Recognition of arsenate reductase by a helical minibinder

This site on arsenate reductase from Pseudomonadota posed a problem of mixed chemistry. Much of it was loop, where backbone groups able to form hydrogen bonds lay among small nonpolar side chains and several positive charges. A 63-residue minibinder had to meet all three from the surfaces of its helices. All structures and binding outcomes described here came from a structure prediction model, and none was measured.

Target sequence: MNILFICTHNRCRSILCEAITNDFNDPRIKAYSAGSQPAGVVHPLSLKYLAARGIATNNLRSQSWDDFADIDIAITVCDSAAGESCPLWLGNSPKVHWGLSDPSKLEGSESELEAAFNTCIDSIQARIKALLALDIESLSKTDLIAALKQIHQDVNGSAS

Starting binder sequence: QTRREQVRERLKRLIRIMEERGGDETYLHHAKRVLDILDNGFKDNETLLDLMMEFIEIAEEEQ

A model of the two together, with the target as the first chain:
């Protein structure tokens, strides 16, 4: 199953989602990330805090969603609750929304930024662990979409 | 192109320092990718140069 994580610039939140999902090395899923207006450069703190956890970073790129045609599900990660505009995904795949706060926009000390990045990474890991606990190969796309929405609600109710 | 040349020179210096001192492998790999974008894919884009400078500045502080 091919998952595309989407934000506007593809430099922080969608990058973290891709890297963390693939770090589980589960053959049932492969993650990618893209932006509607890609920045072209991955955020250096995204690279720093992934590397600090031993998560591979070499293949991470800021890239256009136009380059993706073979996607089973798209997950938007913009923070619409904080007023961020969410890109309109027009691909043929179904879409689920996982709004995440952008740790790269926090104004604070280095330790506050580190904590914000680690909180975001922990939230993403919790979501992917919950996804991988499902019998993904036996779910219909409708049931998978419902399960992904439930994972988002469960994690935001306990960890965000 | 003067700003582009300034960004390019600063990025090449960062790469050289990291290679000579055994700098962070993650930043070295991605710094080389940023240089490739600047040399082979760059179009006149002040926003992209701003993001490249942000990368360079953070990577320099982490060395």
């Amino acid at each position: 199953m091919n998952i595309l994580f989407i934000c506007t610039h593809n430099r922080c939140r969608s990058i973290l989602c891709e890297a963390i999902t693939n770090d589980f090395n589960d053959p049932r899923i492969k993650a990618y990330s893209a932006g509607s207006q890609p920045a072209g450069v991955v955020h250096p703190l995204s690279l720093k805090y992934l590397a600090a956890r031993g998560i591979a970073t070499n293949n991470l790129r800021s890239q256009s969603w136009d380059d993706f045609a073979d996607i089973d599900i798209a997950i938007t990660v913009c923070d619409s609750a904080a007023g961020e505009s969410c890109p309109l995904w027009l691909g043929n795949s179904p879409k689920v929304h996982w709004g995440l706060s952008d740790p790269s926009k926090l104004e604070g000390s280095e330790s506050e930024l580190e904590a914000a990045f680690n909180t975001c990474i922990d939230s993403i890991q919790a979501r992917i662990k919950a996804l991988l606990a499902l019998d993904i190969e036996s779910l219909s796309k409708t049931d998978l979409i419902a399960a992904l929405k439930q994972i988002h609600q469960d994690v935001n109710g306990s960890a965000s | 192109q003067t700003r582009r040349e300034q960004v390019r020179e600063r990025l090449k210096r960062l790469i050289r320092i990291m290679e000579e001192r055994g700098g962070d492998e993650t930043y070295l790999h991605h710094a080389k990718r940023v240089l490739d974008i600047l040399d082979n894919g760059f179009k006149d884009n002040e926003t992209l140069l701003d993001l490249m400078m942000e990368f360079i500045e953070i990577a320099e502080e982490e060395q």

On helix 2 of the starting binder, Y27, H29, H30 and R33 hydrogen-bonded to the target's backbone. On helix 3, L51, F55 and I58 met nonpolar residues, while E54 and E62 formed salt bridges. Each round edited the best design so far, called the template. Edits always refer to binder residues.

Round 1. H29→Y, H30→N, R33→I and L48→M were together predicted to be very harmful. In the template, H29, H30 and R33 bonded to the backbone of target T57, N58 and L60, while L48 on helix 3 only grazed the target. The variant could not be placed reliably, so the loss of those bonds was a plausible but unconfirmed cause.

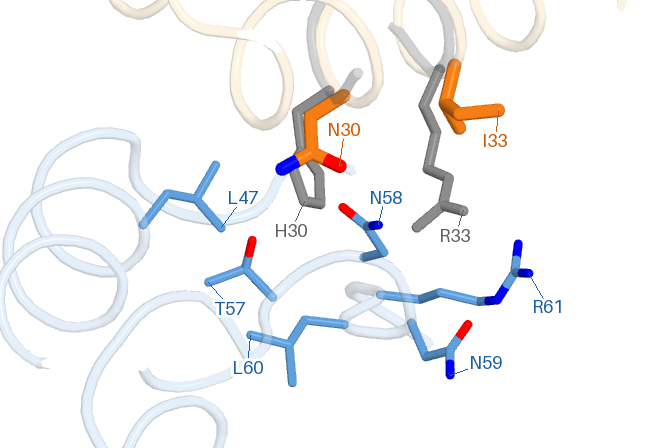
R33→I and H30→N laid onto the template's pose near target T57, N58 and L60, with old side chains gray, new ones orange and target residues blue. Dashes in these pictures mark polar contacts in a single prediction; the discussion ignores those that don't recur across predictions.

Round 2. With T26→Q, H29→L and E54→S, predicted affinity was much lower. T26 on helix 2 had rested against target A51 and T57, H29 had bonded to target N58, and E54 had paired with target R11. No dependable pose emerged, but leucine's side chain cannot hydrogen-bond and serine cannot form a salt bridge.

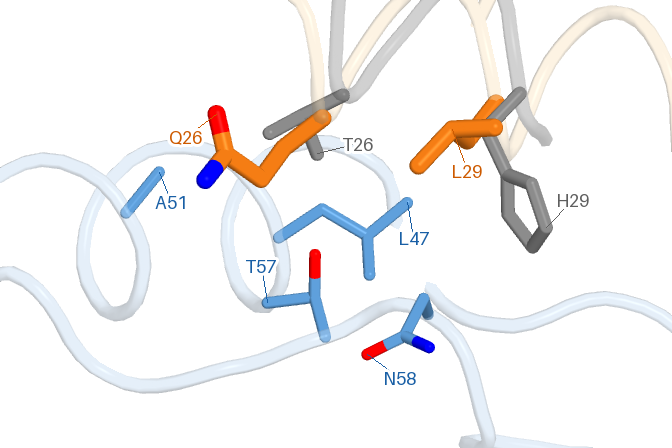
T26→Q and H29→L with target L47, A51, T57 and N58.

Round 3. The set R33→M, L48→A, E54→H and F55→E was expected to reduce affinity greatly. F55 had covered target V41 and P44, a nonpolar patch where a carboxylate would probably be costly to bury. The groups behind the polar bonds of R33 and E54 were also removed, and the binder's position became uncertain.

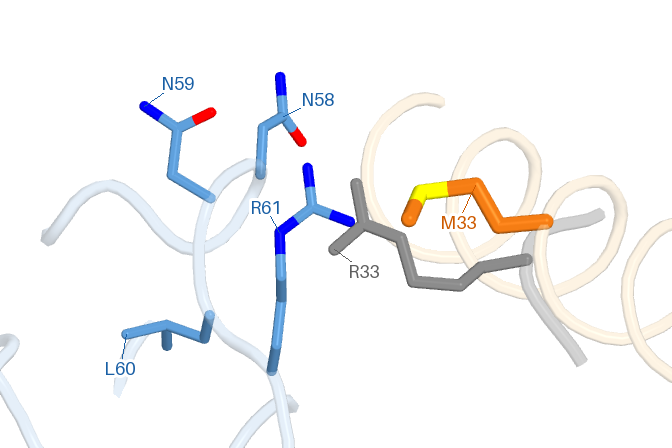
R33→M laid onto the template's pose beside target N58, L60 and R61.

Round 4. The single edit I58→L was predicted to be very harmful. I58 had lain against target P44, whereas the leucine variant had no well-defined binding mode. These side chains differ only in branching, which suggested a sensitivity to shape, although the contacts did not explain so large an effect.

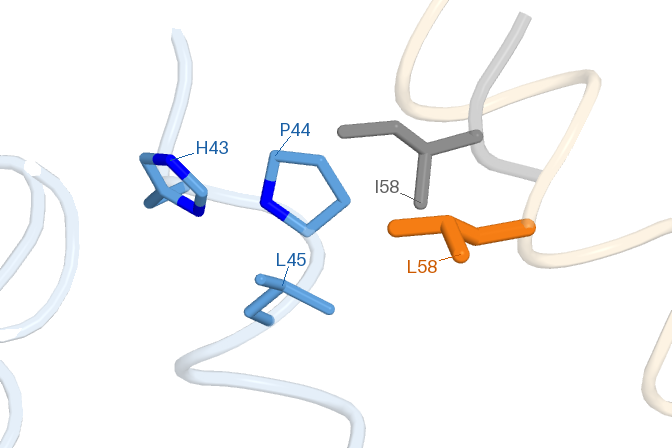
I58→L with target H43, P44 and L45.

Round 5. H29→Y, R33→I, L49→Y and I58→R lowered predicted affinity. Two hydrogen-bond partners of target N58 were replaced, and a charge was introduced where I58 had met target P44. L49 on helix 3 had made no consistent contact. Without a trustworthy pose, the loss could not be traced to any one edit.

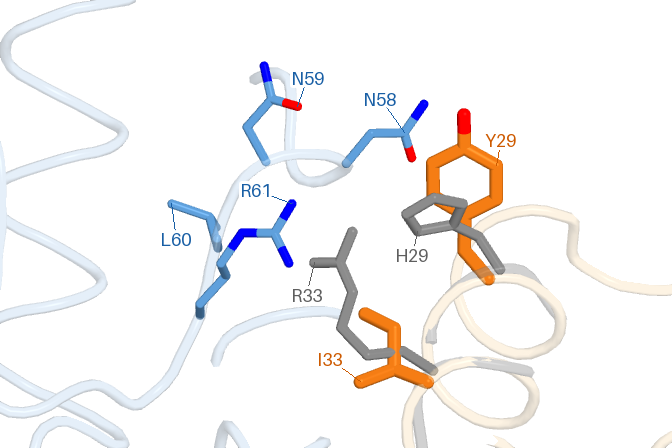
R33→I and H29→Y overlaid on the template's pose near target N58, L60 and R61.

Round 6. After L48→T, L51→W and F55→V, predicted affinity was far lower. These helix 3 edits enlarged the side chain facing target A39 and shrank the one covering target V41 and P44. Valine may have left that patch poorly covered, but the modelled complex was too uncertain to show it.

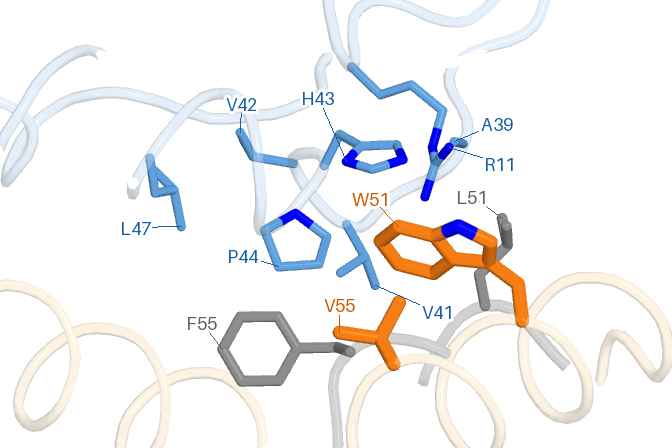
L51→W and F55→V overlaid on the template's pose near target R11, A39, V41 and P44.

Round 7. Combining H30→V, L51→Y and F55→I was expected to reduce affinity sharply. H30 had both touched target L47 and bonded to the backbone of target T57, a double role that valine cannot fill. Position 55 also lost its ring, while position 51 gained one near target A39. No reliable pose was available to show the new contacts.

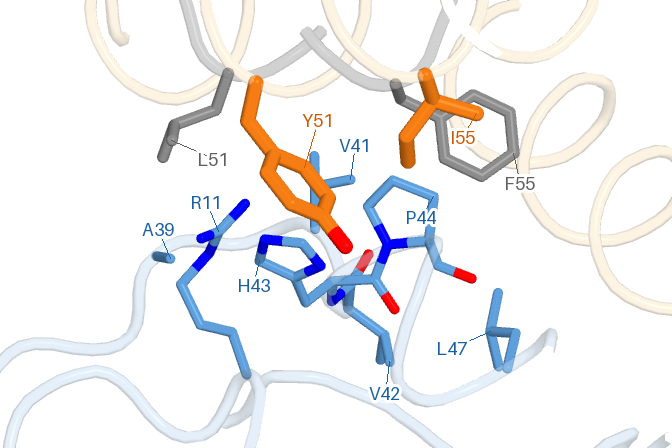
F55→I and L51→Y laid onto the template's pose beside target R11, A39, V41 and P44.

Round 8. H30→N, R33→I and E54→K were predicted to be harmful. Besides altering two residues that had bonded to the target's backbone, they put a positive charge where E54 had paired with target R11. Repulsion was a reasonable inference, though the binder's placement remained unresolved.

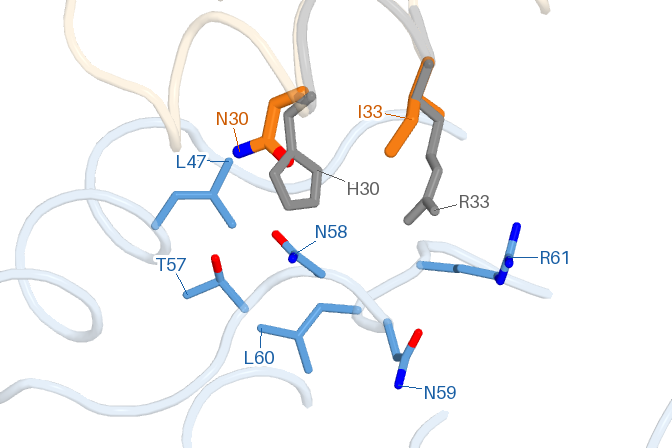
R33→I and H30→N superimposed on the template's pose near target L47, T57, N58 and R61.

Round 9. F55→Y alone gave much lower predicted affinity. The edit added only a hydroxyl to the ring lying on target V41 and P44, yet the variant had no settled pose. This template may have been unable to accommodate the extra polar group, but no contact established why.

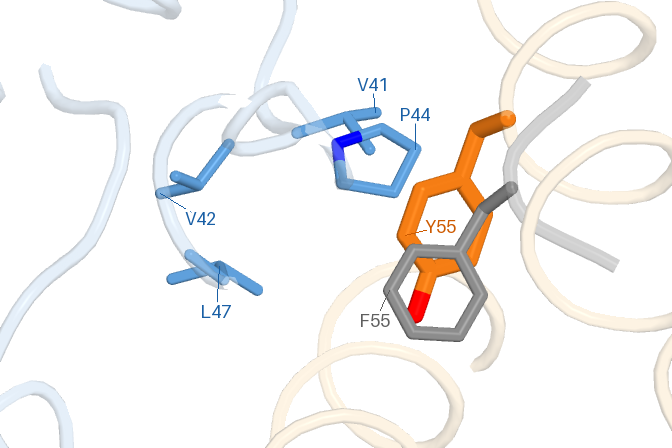
F55→Y with target V41, V42, P44 and L47.

Round 10. Y27→F, L51→V, E54→K and E62→D were jointly predicted to be very harmful. They removed the hydroxyl bonded to target P44, shortened the side chains reaching target A39 and K48, and reversed the charge facing target R11. Both salt bridges may have suffered, although the new interface could not be modelled with confidence.

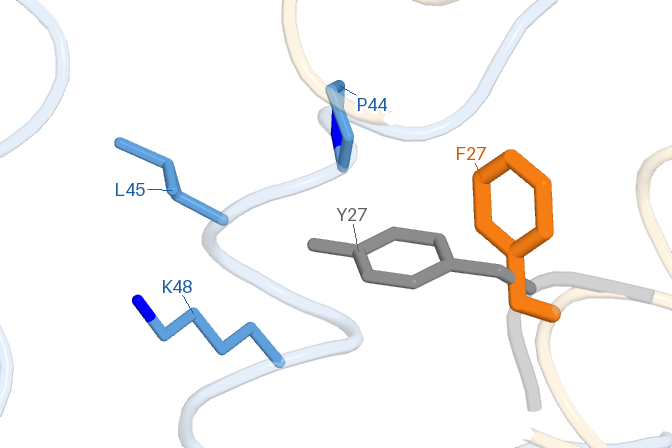
Y27→F laid onto the template's pose beside target P44, L45 and K48.

Round 11. With H29→F, H30→Y, R33→L and E54→L, predicted affinity was far lower. Largely nonpolar side chains replaced three backbone-bonding residues and the partner of target R11. No convincing pose resulted, suggesting that added hydrophobic surface did not make up for these polar interactions.

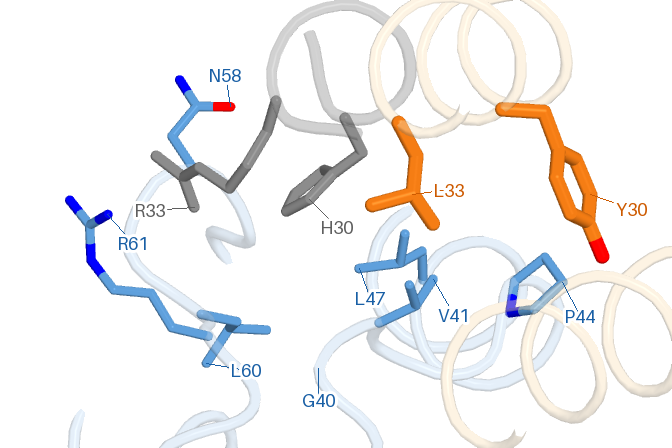
R33→L and H30→Y superimposed on the template's pose near target L47, N58, L60 and R61.

Round 12. L51→Y by itself was expected to enhance affinity greatly. Leucine had packed only against target A39, whereas tyrosine reached target R11 and V41 as well. Elsewhere, L48 settled against target G40 and R33 lost its packing with target R61. The broad ring probably covered surface beyond leucine's reach, which implied that the loss in round 7 involved the accompanying edits. This variant became the template.

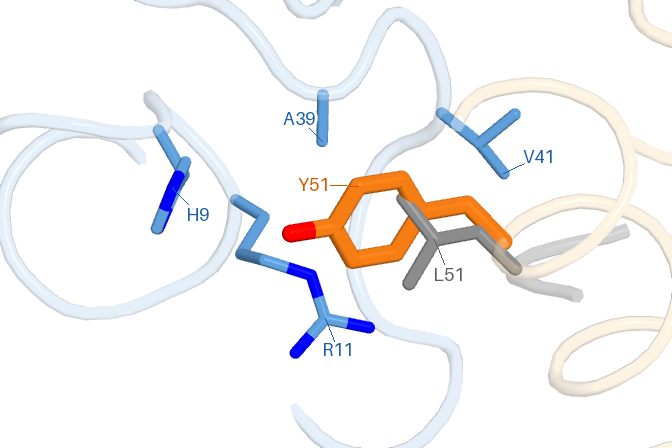
L51→Y with target H9, R11, A39 and V41.

Round 13. I37→N, L48→I and Y51→W were together predicted to be helpful. On helix 2, I37 had only brushed target G40, but asparagine hydrogen-bonded to its backbone, which glycine leaves accessible. Position 48 shifted its packing from target G40 to A39, and the larger ring of W51 kept target R11 and A39 while exchanging V41 for H9. Binder Y27, H30 and R33 gained packing with target L47, L60 and R61, respectively, and T26 drew away from target A51. No edit could be credited alone, and all three entered the template.

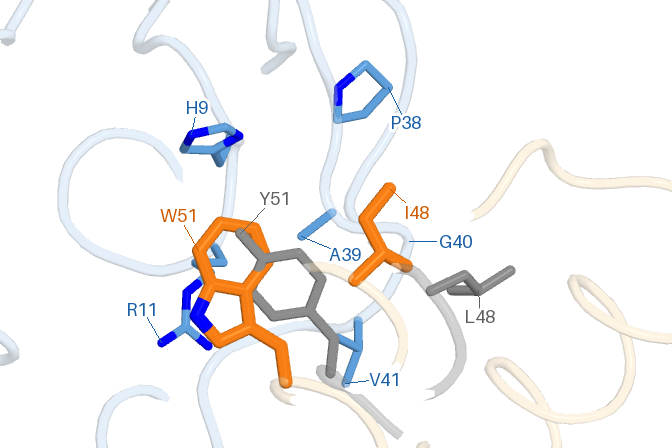
Y51→W and L48→I with target H9, R11, A39, G40 and V41.

Round 14. F42→Y, I48→M, M52→L and F55→W were expected to reduce affinity greatly. F42, in a binder loop, had lain across target P38, A39 and G40, while I48 and M52 on helix 3 had met target A39 and V41, respectively. All three replacements made only glancing contact. W55 kept target V41 and P44 and added a bond to the backbone of target V42, but N37 lost its hydrogen bond and R33 its packing. The one new bond apparently could not offset a looser fit.

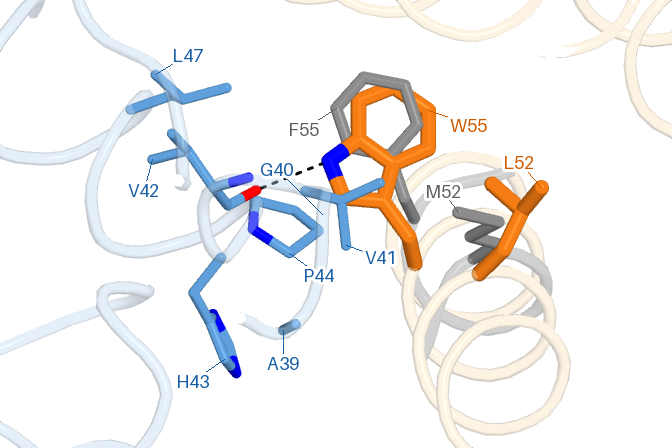
F55→W and M52→L with target V41, V42 and P44.

Round 15. R33→I, I48→L and W51→D left predicted affinity lower than the template's. I33 gave up arginine's bond to target N58 and scarcely reached that loop, while L48 still met target A39. D51 kept target R11 and A39 and formed a salt bridge with the former, but lost target H9. The ion pair may have been a poor exchange for aromatic surface, although that edit was not isolated.

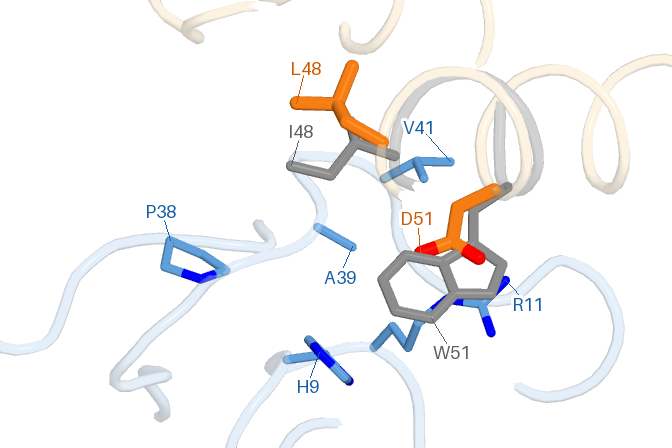
W51→D and I48→L with target H9, R11 and A39.

Round 16. Y27→F was predicted to be harmless, leaving affinity about unchanged. The ring stayed on target P44 but lost the bond to its backbone and the packing with target L47. The hydroxyl thus seemed to contribute little, perhaps because its bond merely replaced one to water. The template retained Y27.

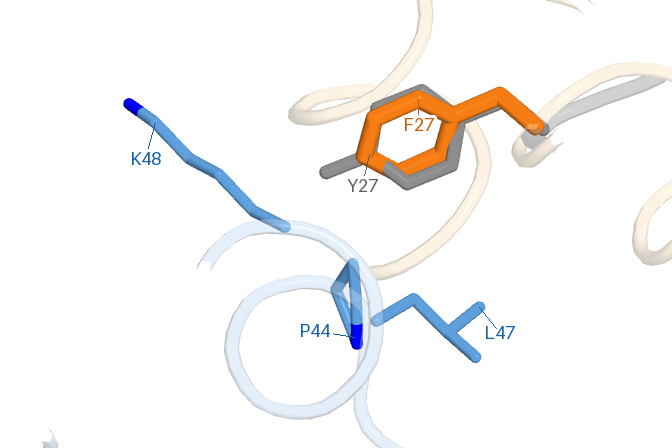
Y27→F with target P44, L47 and K48.

Round 17. With T26→V, Y27→F, R33→I and F55→Y, predicted affinity was higher. V26, like threonine, only skimmed the target, and F27 stayed on target P44. I33 lost the bond to target N58 but packed against target R61 without placing a second positive charge beside it, which may have relieved repulsion. Y55 kept target V41 and P44 and also reached L47. Because F55→Y was predicted to be very harmful in round 9, its effect probably depended on the surrounding residues. All four edits were carried forward, with their shares of the gain unresolved.

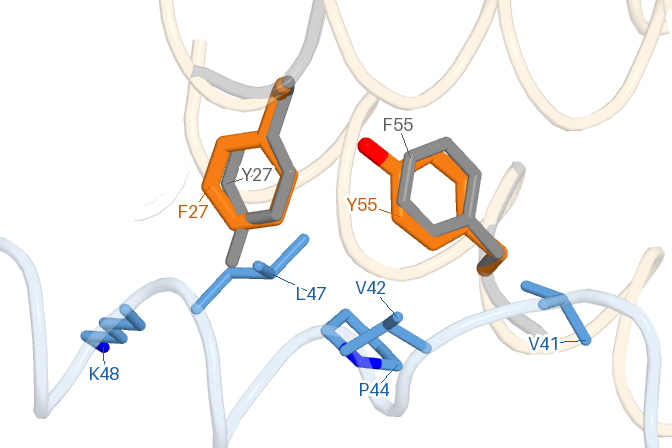
F55→Y and Y27→F with target V41, P44 and L47.

The round 17 variant was the best overall, with a confidently modelled interface and far higher predicted affinity than the start. It carried T26→V, Y27→F, R33→I, I37→N, L48→I, L51→W and F55→Y.

Final binder sequence: QTRREQVRERLKRLIRIMEERGGDEVFLHHAKIVLDNLDNGFKDNETILDWMMEYIEIAEEEQ

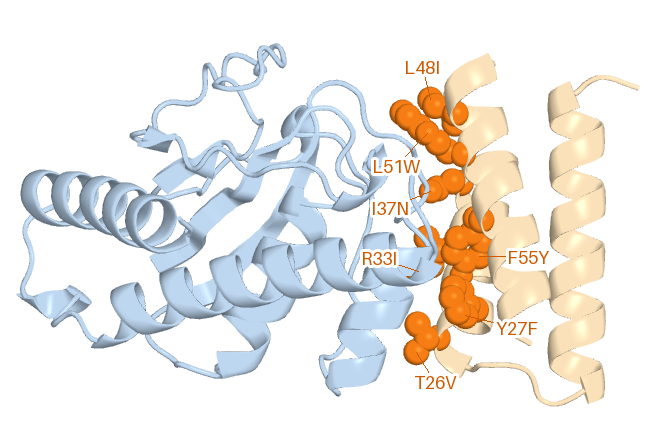
The final complex, with the target pale blue, the binder pale orange and side chains that differ from the start as orange spheres.

Against this target, the predictions most clearly favored a large aromatic side chain at binder position 51, spread over target R11 and A39. Tyrosine gave the only isolated gain, and tryptophan belonged to a further one. They also favored close nonpolar cover of the target from P38 to P44, supplied by rings at binder positions 27, 42 and 55 and by V34, I48, M52 and I58. Position 27 did not need its hydroxyl, and position 55 accepted one only in the later setting.

Around that core, the favored design held the target's backbone through H29, H30 and N37, paired E54 and E62 with target R11 and K48, and set uncharged I33 against target R61, although none of these positions was tested alone. The predictions argued against leucine at binder position 58 in the starting design, and against combinations that replaced the histidines at 29 and 30, removed the acid at 54 or the ring at 51 or 55, or loosened the fit around target A39 and G40.